An arginine on a strand of the target, a bacterial SnoaL-like domain-containing protein, was the most distinctive residue of the binding site. The starting nanobody both packed against it and formed hydrogen bonds with it through CDR2, the second of its binding loops.

Target sequence: MSGKVPAARQELITGFYAAFNRRDLDALLGALTADVVWPDGSKGGSLSGTDEVRDHWTRQWAQSNPSFVPTGFRPEKDGRVAVLVRQVVKDKAGATLSEGQVIHVYRFAEDLVSEMEIREI

Starting nanobody sequence: EVQLLESGGGEVQPGGSLRLSCAASGFSISNQAMSWYRQAPGKQREWVSTITRDDETFYAESVKGRFTISRDNAKNTLYLQMSSLRAEDTAVYYCATFMSVRRGGSSNFLRYWGQGTLVTVKP

Folding the sequences together gives this model.
Amino acid sequence: MSGKVPAARQELITGFYAAFNRRDLDALLGALTADVVWPDGSKGGSLSGTDEVRDHWTRQWAQSNPSFVPTGFRPEKDGRVAVLVRQVVKDKAGATLSEGQVIHVYRFAEDLVSEMEIREI
Amino acid sequence: EVQLLESGGGEVQPGGSLRLSCAASGFSISNQAMSWYRQAPGKQREWVSTITRDDETFYAESVKGRFTISRDNAKNTLYLQMSSLRAEDTAVYYCATFMSVRRGGSSNFLRYWGQGTLVTVKP
């Protein structure tokens, strides 16, 4: 018996990636709790709070053009939502630097993201 | 050489069950995420299910609760157990894996597909 992520939650997460892909920073930050914990993949460890996440994404977008497409959703036993995500990273000239799949695991406080973790596929 | 060979397709009545197999060679399926895709006549290939290296499973909403992906690492074989089949499940089903391969200091992604196996759900 497989569990399902509610449709409303899937729509929230899909909208979050759509906002990321169009660089809509206001929509993205509005979807996070003030004390959100977000991964800092390049340095290891984590970012804390929306100011650090804003700075992180701004630097990331200055260097490359990442995009994410969610393909599958899985509830975790601890209440988190695991998302199977196809990632494509292009350089500023449009050439593909990398592509692949990763798992993003979200924790929510009501309808806001309070934590995200990146898991290898 | 990486090869994927699907089998187990056939004709089935609505509500019926089938198990698809994908025999892999040239790599160990325990080291890769493995996926099933399908393509109905005249439509684009669509994702069905993925099993990760850690055996986490993901399903398209249209098959969730009806299909189960699994693998047998000792036999190097991926499976898709399909139940409660419907007419819209009629398609050629493909086994797939995608590998990152480093060449000349950059990463490349190699996409491997099987030749597919036809599933027909009768009216």
């Amino acid at each position: 018996m497989s569990g399902k992520v509610p449709a409303a939650r899937q729509e929230l997460i899909t909208g979050f990636y759509a906002a990321f892909n169009r660089r809509d920073l206001d929509a993205l930050l509005g979807a996070l709790t003030a004390d959100v914990v977000w991964p800092d993949g390049s340095k290891g460890g984590s970012l804390s709070g929306t100011d650090e996440v804003r700075d992180h994404w701004t630097r990331q977008w200055a260097q490359s053009n990442p995009s994410f497409v969610p393909t599958g959703f899985r509830p975790e036993k601890d209440g988190r939502v695991a998302v199977l995500v196809r990632q494509v990273v292009k350089d500023k000239a449009g050439a593909t630097l990398s592509e692949g799949q990763v798992i993003h695991v979200y924790r929510f406080a009501e309808d806001l993201v309070s934590e995200m973790e990146i898991r290898e596929i | 050489e990486v090869q994927l060979l699907e089998s187990g397709g056939g004709e089935v009545q609505p509500g019926g069950s089938l198990r698809l197999s994908c025999a892999a060679s040239g790599f160990s399926i325990s080291n890769q995420a493995m996926s099933w895709y399908r393509q109905a006549p005249g439509k684009q290939r669509e994702w069905v299910s993925t099993i990760t290296r850690d055996d986490e499973t993901f399903y398209a909403e249209s098959v969730k609760g009806r299909f189960t992906i699994s693998r047998d690492n000792a036999k190097n074989t991926l499976y898709l157990q399909m139940s409660s089949l419907r007419a819209e499940d009629t398609a050629v089903y493909y086994c797939a894996t995608f590998m990152s391969v480093r060449r000349g200091g950059s990463s490349n992604f190699l996409r491997y597909w099987g030749q597919g196996t036809l599933v027909t759900v009768k009216p």

That arginine was Arg74, in a site made mostly of strands. Residues are numbered sequentially along each chain, not by an antibody scheme. All structures and binding effects here were predicted by a model, and none was measured in an experiment. Each trial made one mutation in the incumbent, meaning the best binder design up to that point.

## Trial 1: Asp54Arg

Asp54, in the binder's CDR2, had no lasting contact with the target. What Asp54Arg produced was tighter predicted binding, and the variant became the incumbent.

The new arginine lay against target Arg119 and hydrogen-bonded to the backbone of Glu120, while binder Arg53 stopped packing against target Ile121. The longer side chain probably gained enough from reaching the end of the target chain to offset approaching another positive charge.

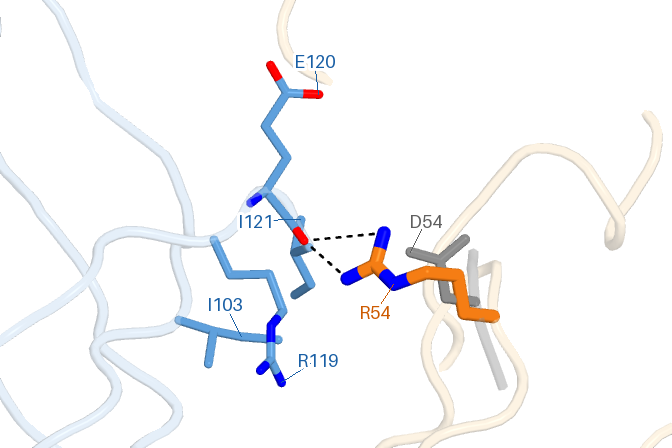
Asp54Arg is shown with the old side chain in gray, the new one in orange, and target Ile103, Arg119, Glu120 and Ile121 in blue. Here and below, any dashes link polar atoms that lie close in one sampled model; a bond that most other predictions lack is treated as absent in the text.

## Trial 2: Glu56Leu

Binder Glu56, also in CDR2, rested against target Arg74 and formed a salt bridge with Arg119, although it sat near the like-charged Glu76. With Glu56Leu, the design ended up binding far worse in the model, and the incumbent stayed.

The variant could not be placed reliably on the target, so there were no new contacts to read. A carboxylate between two arginines plausibly supplied an attraction that leucine could not replace.

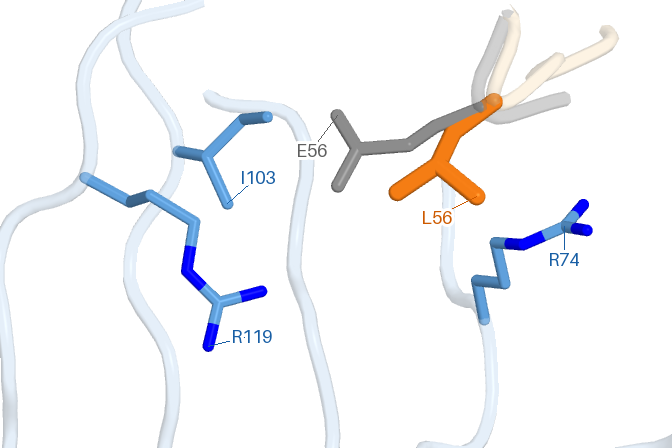
Glu56Leu is shown with target Arg74, Ile103 and Arg119.

## Trial 3: Arg111His

In the binder's CDR3, Arg111 made a salt bridge with target Glu99 and lay close to the positive Arg86. The computed call for Arg111His was no real change in binding, so arginine was retained.

Histidine only grazed Glu99. The salt bridge may have been worth little, as is common for ion pairs that compete with water.

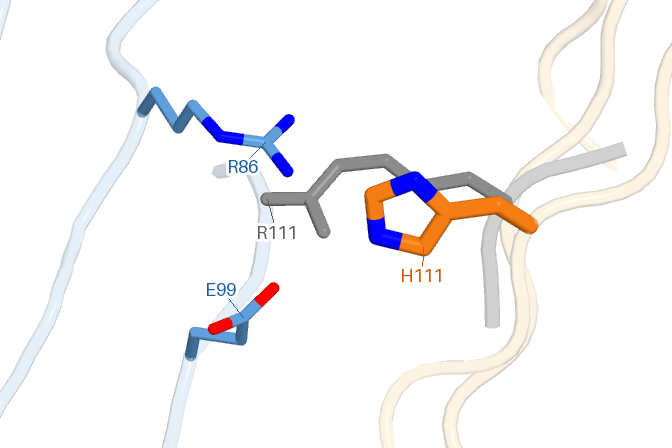
Arg111His is shown with target Arg86 and Glu99.

## Trial 4: Phe58Met

The ring of binder Phe58, in CDR2, covered target Gly72, Phe73, Arg74, Ala82, Leu84 and Ile103. The model marked Phe58Met as probably a far worse binder, and it was dropped.

No trustworthy arrangement of the complex emerged. Methionine is hydrophobic too, but narrow and flexible, which suggested that this patch needed the broad, rigid face of a ring.

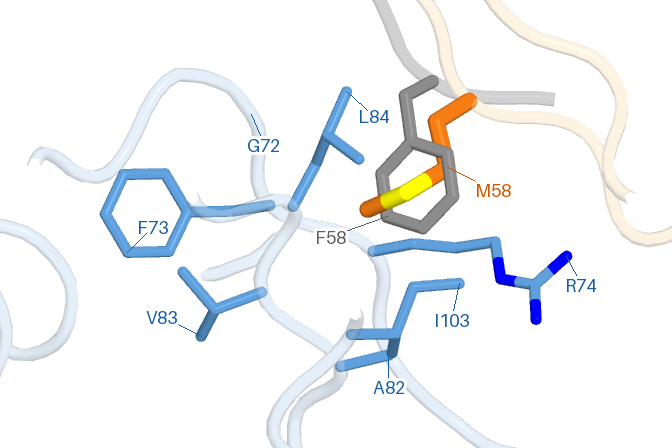
Phe58Met is shown with target Gly72, Phe73, Arg74, Ala82, Val83, Leu84 and Ile103.

## Trial 5: Phe109Leu

Binder Phe109, in CDR3, leaned on target Glu99 and Gly100. Phe109Leu produced tighter modelled binding and joined Asp54Arg in the incumbent.

Leucine still packed against Glu99, and a backbone-to-backbone hydrogen bond appeared between binder Ser107 and target Leu97. A smaller hydrophobic side chain may have let the loop settle against the target strand, so that the benefit arose away from the mutated residue.

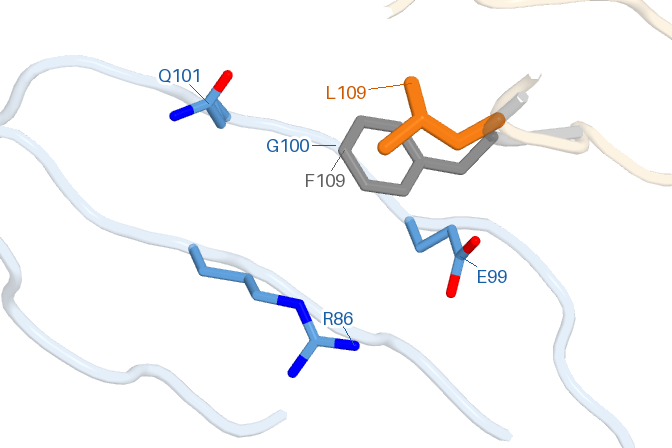
Phe109Leu is shown with target Arg86, Glu99, Gly100 and Gln101.

## Trial 6: Arg111Gln

In the new incumbent, binder Arg111 still paired with target Glu99. With Arg111Gln, the design was predicted to bind about as well as before, and the mutation was not adopted.

Glutamine made no persistent contact with the target. Like histidine, it gave up the salt bridge at little apparent cost, strengthening the inference that this pair was dispensable.

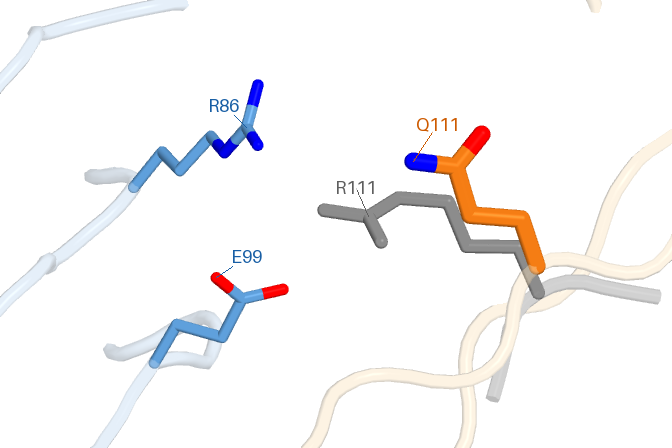
Arg111Gln is shown with target Arg86 and Glu99.

## Trial 7: Ser106Met

Binder Ser106, in CDR3, sat against target Leu97. The predicted verdict on Ser106Met was essentially no change, and serine stayed.

Methionine merely brushed target Thr96 and Leu97. Extra hydrophobic surface generally helps only when it becomes buried, and this side chain seemed to find nowhere to settle.

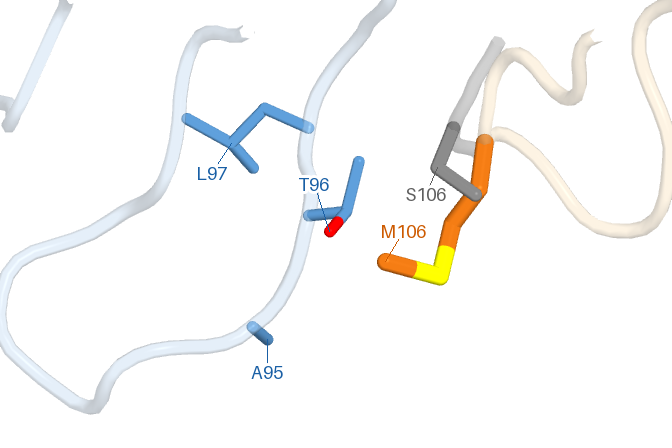
Ser106Met is shown with target Ala95, Thr96 and Leu97.

## Trial 8: Phe98Trp

Binder Phe98, near the start of CDR3, made only glancing contact with target Gln101. Phe98Trp came out of the prediction as probably a worse binder and was set aside.

Tryptophan packed against Gln101 and hydrogen-bonded to it, but the backbone bond between binder Ser107 and target Leu97 disappeared. The larger ring may have shifted the loop, costing more than its own new contacts returned.

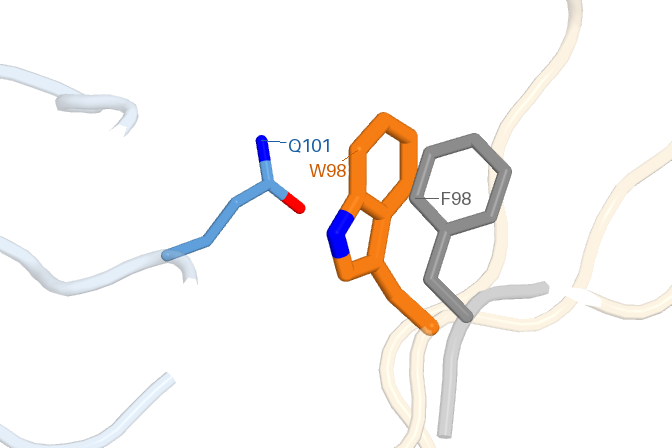
Phe98Trp is shown with target Gln101.

## Trial 9: Ala33Met

Ala33, in the binder's CDR1, packed against Ile121, the last residue of the target. What Ala33Met produced was far weaker predicted binding, so alanine remained.

The model found no dependable way to seat this variant. The likeliest reason was crowding, since a space that fitted a methyl group might not admit a long side chain.

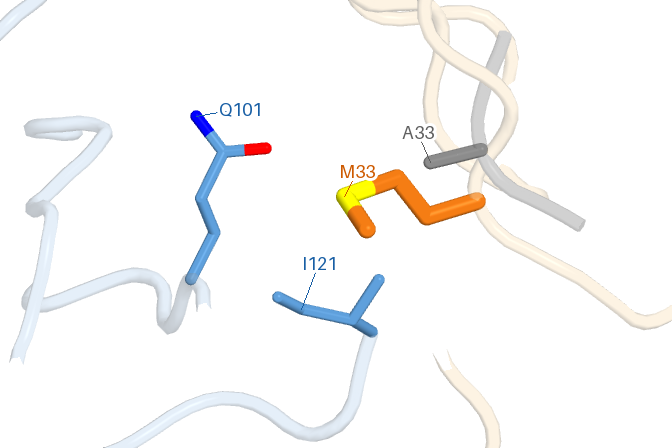
Ala33Met is shown with target Gln101 and Ile121.

## Trial 10: Leu109Lys

Binder Leu109 rested on the negatively charged Glu99 of the target. With Leu109Lys, the design ended up binding far worse in the model, and leucine was kept.

Lysine formed no stable contact, even with Glu99. Binder Phe58 also lost its packing against target Val83, and binder Ser107 its bond to target Leu97. The position seemed to call for nonpolar packing, which the carbon stem of a glutamate can support; an opposite charge nearby did not guarantee a salt bridge.

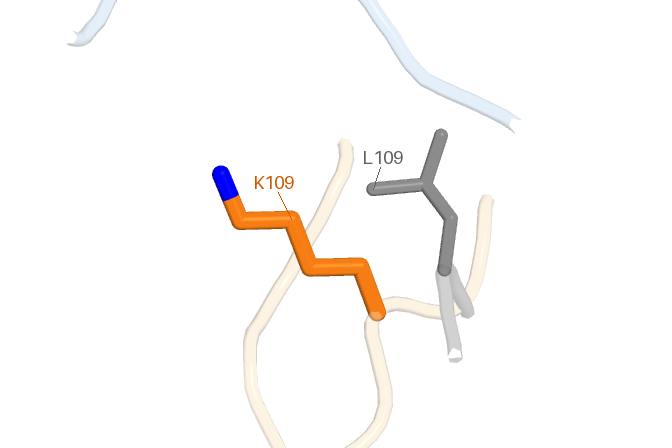
Leu109Lys is shown with the old binder laid onto the new pose and no target residue near enough to draw.

## Trial 11: Phe98Thr

This trial returned to binder Phe98, which lightly touched target Gln101. The computed call for Phe98Thr was a large loss of binding, and the incumbent stood.

Threonine held no contact with the target. Elsewhere, binder Phe58 left target Val83, binder Ser107 lost its bond to target Leu97, and binder Arg111 its salt bridge to target Glu99. Such scattered losses suggested that the phenyl ring supported the shape of CDR3, and through it the seating of the binder.

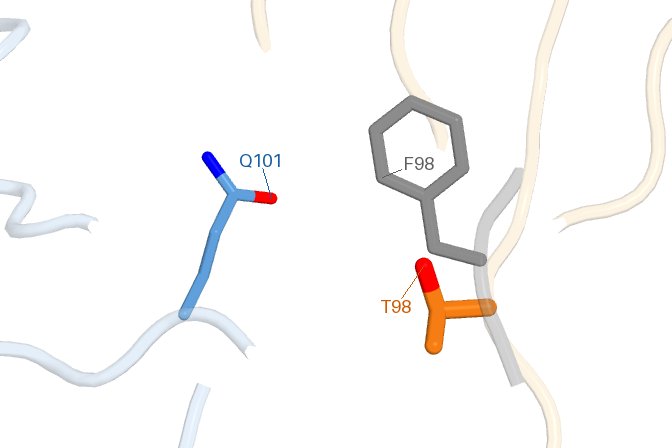
Phe98Thr is shown with target Gln101.

## Trial 12: Arg53Lys

Binder Arg53, in CDR2, formed a salt bridge with target Glu120 and a backbone-to-backbone hydrogen bond with Ile121. The model marked Arg53Lys as probably a neutral change, and it was not carried forward.

Lysine packed against Ile121 in place of those polar contacts. Either the packing compensated for them, or they had contributed little at what may be a mobile chain end.

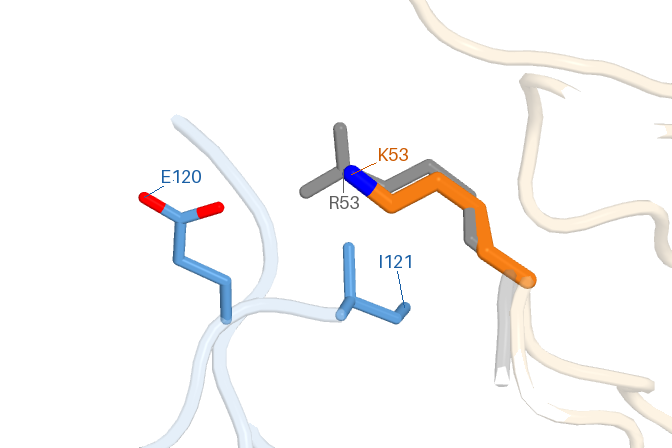
Arg53Lys is shown with target Glu120 and Ile121.

## Trial 13: Phe98Ile

Phe98Ile put a branched hydrophobic side chain where the binder's ring had skimmed target Gln101. It produced far weaker modelled binding and was discarded.

Isoleucine touched Gln101 just as lightly. Binder Glu61 traded its hydrogen bond with target Gln10 for a salt bridge with Lys4, and binder Phe58 lost target Val83. The local contact did not explain the result, although the distant changes hinted that the whole binder had shifted.

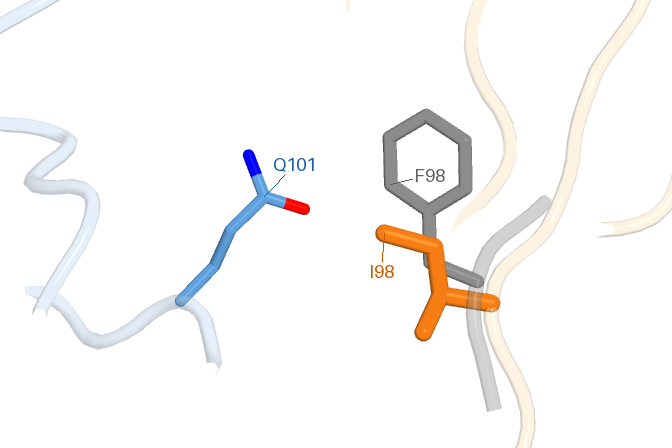
Phe98Ile is shown with target Gln101.

## Trial 14: Gly105Arg

Gly105, in the binder's CDR3, had no sustained contact with the target. With Gly105Arg, the design ended up binding better in the prediction and became the incumbent.

Arginine only grazed target Leu97, too little to account for the gain. Replacing a flexible glycine might have steadied the loop, but that remained conjecture.

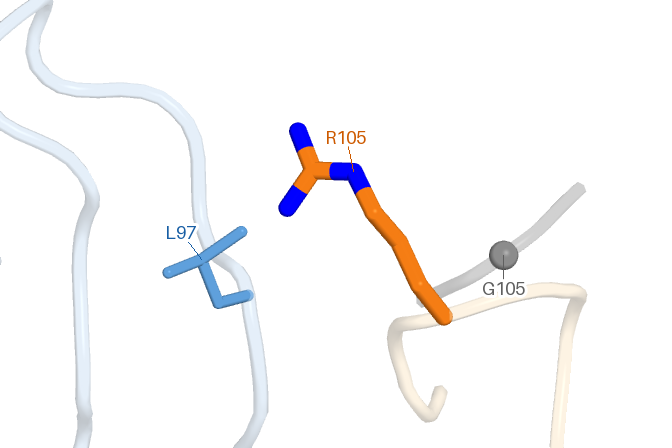
Gly105Arg is shown with target Leu97.

## Trial 15: Phe98Leu

In the updated incumbent, binder Phe98 still made only faint contact with target Gln101. The predicted verdict on Phe98Leu was a large loss, so phenylalanine stayed.

Leucine packed against Gln101, yet binder Ser106 and Ser107 lost their contacts with target Leu97, and binder Arg111 its salt bridge with target Glu99. As with the other replacements here, the likely cause was a disturbed CDR3, which hydrophobicity alone seemed unable to hold in place.

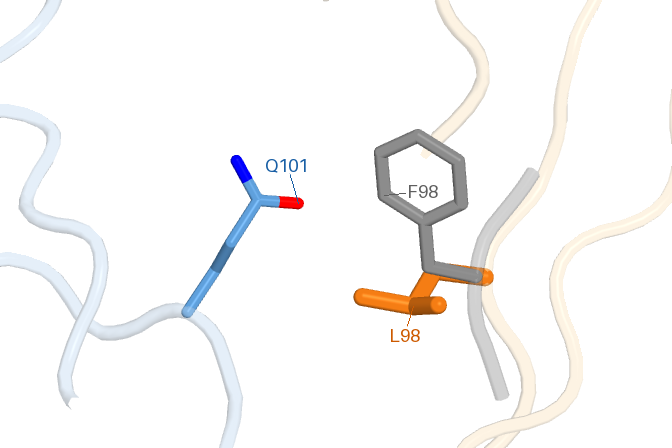
Phe98Leu is shown with target Gln101.

## The best design and what the target favored

The best design carried Asp54Arg, Phe109Leu and Gly105Arg. It was predicted to bind far better than the starting nanobody, and its interface was modelled with confidence.

Final nanobody sequence: EVQLLESGGGEVQPGGSLRLSCAASGFSISNQAMSWYRQAPGKQREWVSTITRRDETFYAESVKGRFTISRDNAKNTLYLQMSSLRAEDTAVYYCATFMSVRRGRSSNLLRYWGQGTLVTVKP

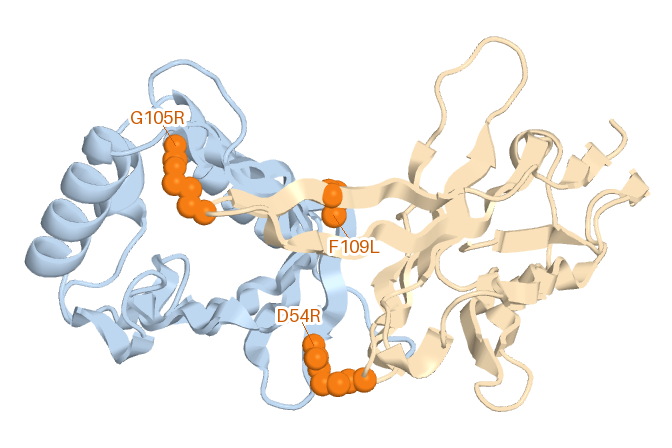
The whole final complex is shown with the target in pale blue, the binder in pale orange, and the side chains that differ from the start as orange spheres.

The predictions favored an interface centred on the binder's CDR2. They preferred an aromatic ring at position 58 over the target patch around Phe73, Leu84 and Ile103, an acid at 56 between target Arg74 and Arg119, and an arginine at 54 reaching the backbone of target Glu120. Binder Trp47, Thr50, Thr52, Thr57, Glu61 and Lys64 added contacts, but their importance was not tested.

In CDR3, the predictions favored leucine at 109, arginine at 105 and phenylalanine at 98, with the backbone of binder Ser107 bonded to target Leu97. Binder positions 53, 106 and 111 tolerated the substitutions tried without benefiting from them. The changes to avoid, according to the model, were added bulk at 33, loss of the acid at 56 or the ring at 58, lysine at 109, and every tested replacement of Phe98, however little that residue touched the target.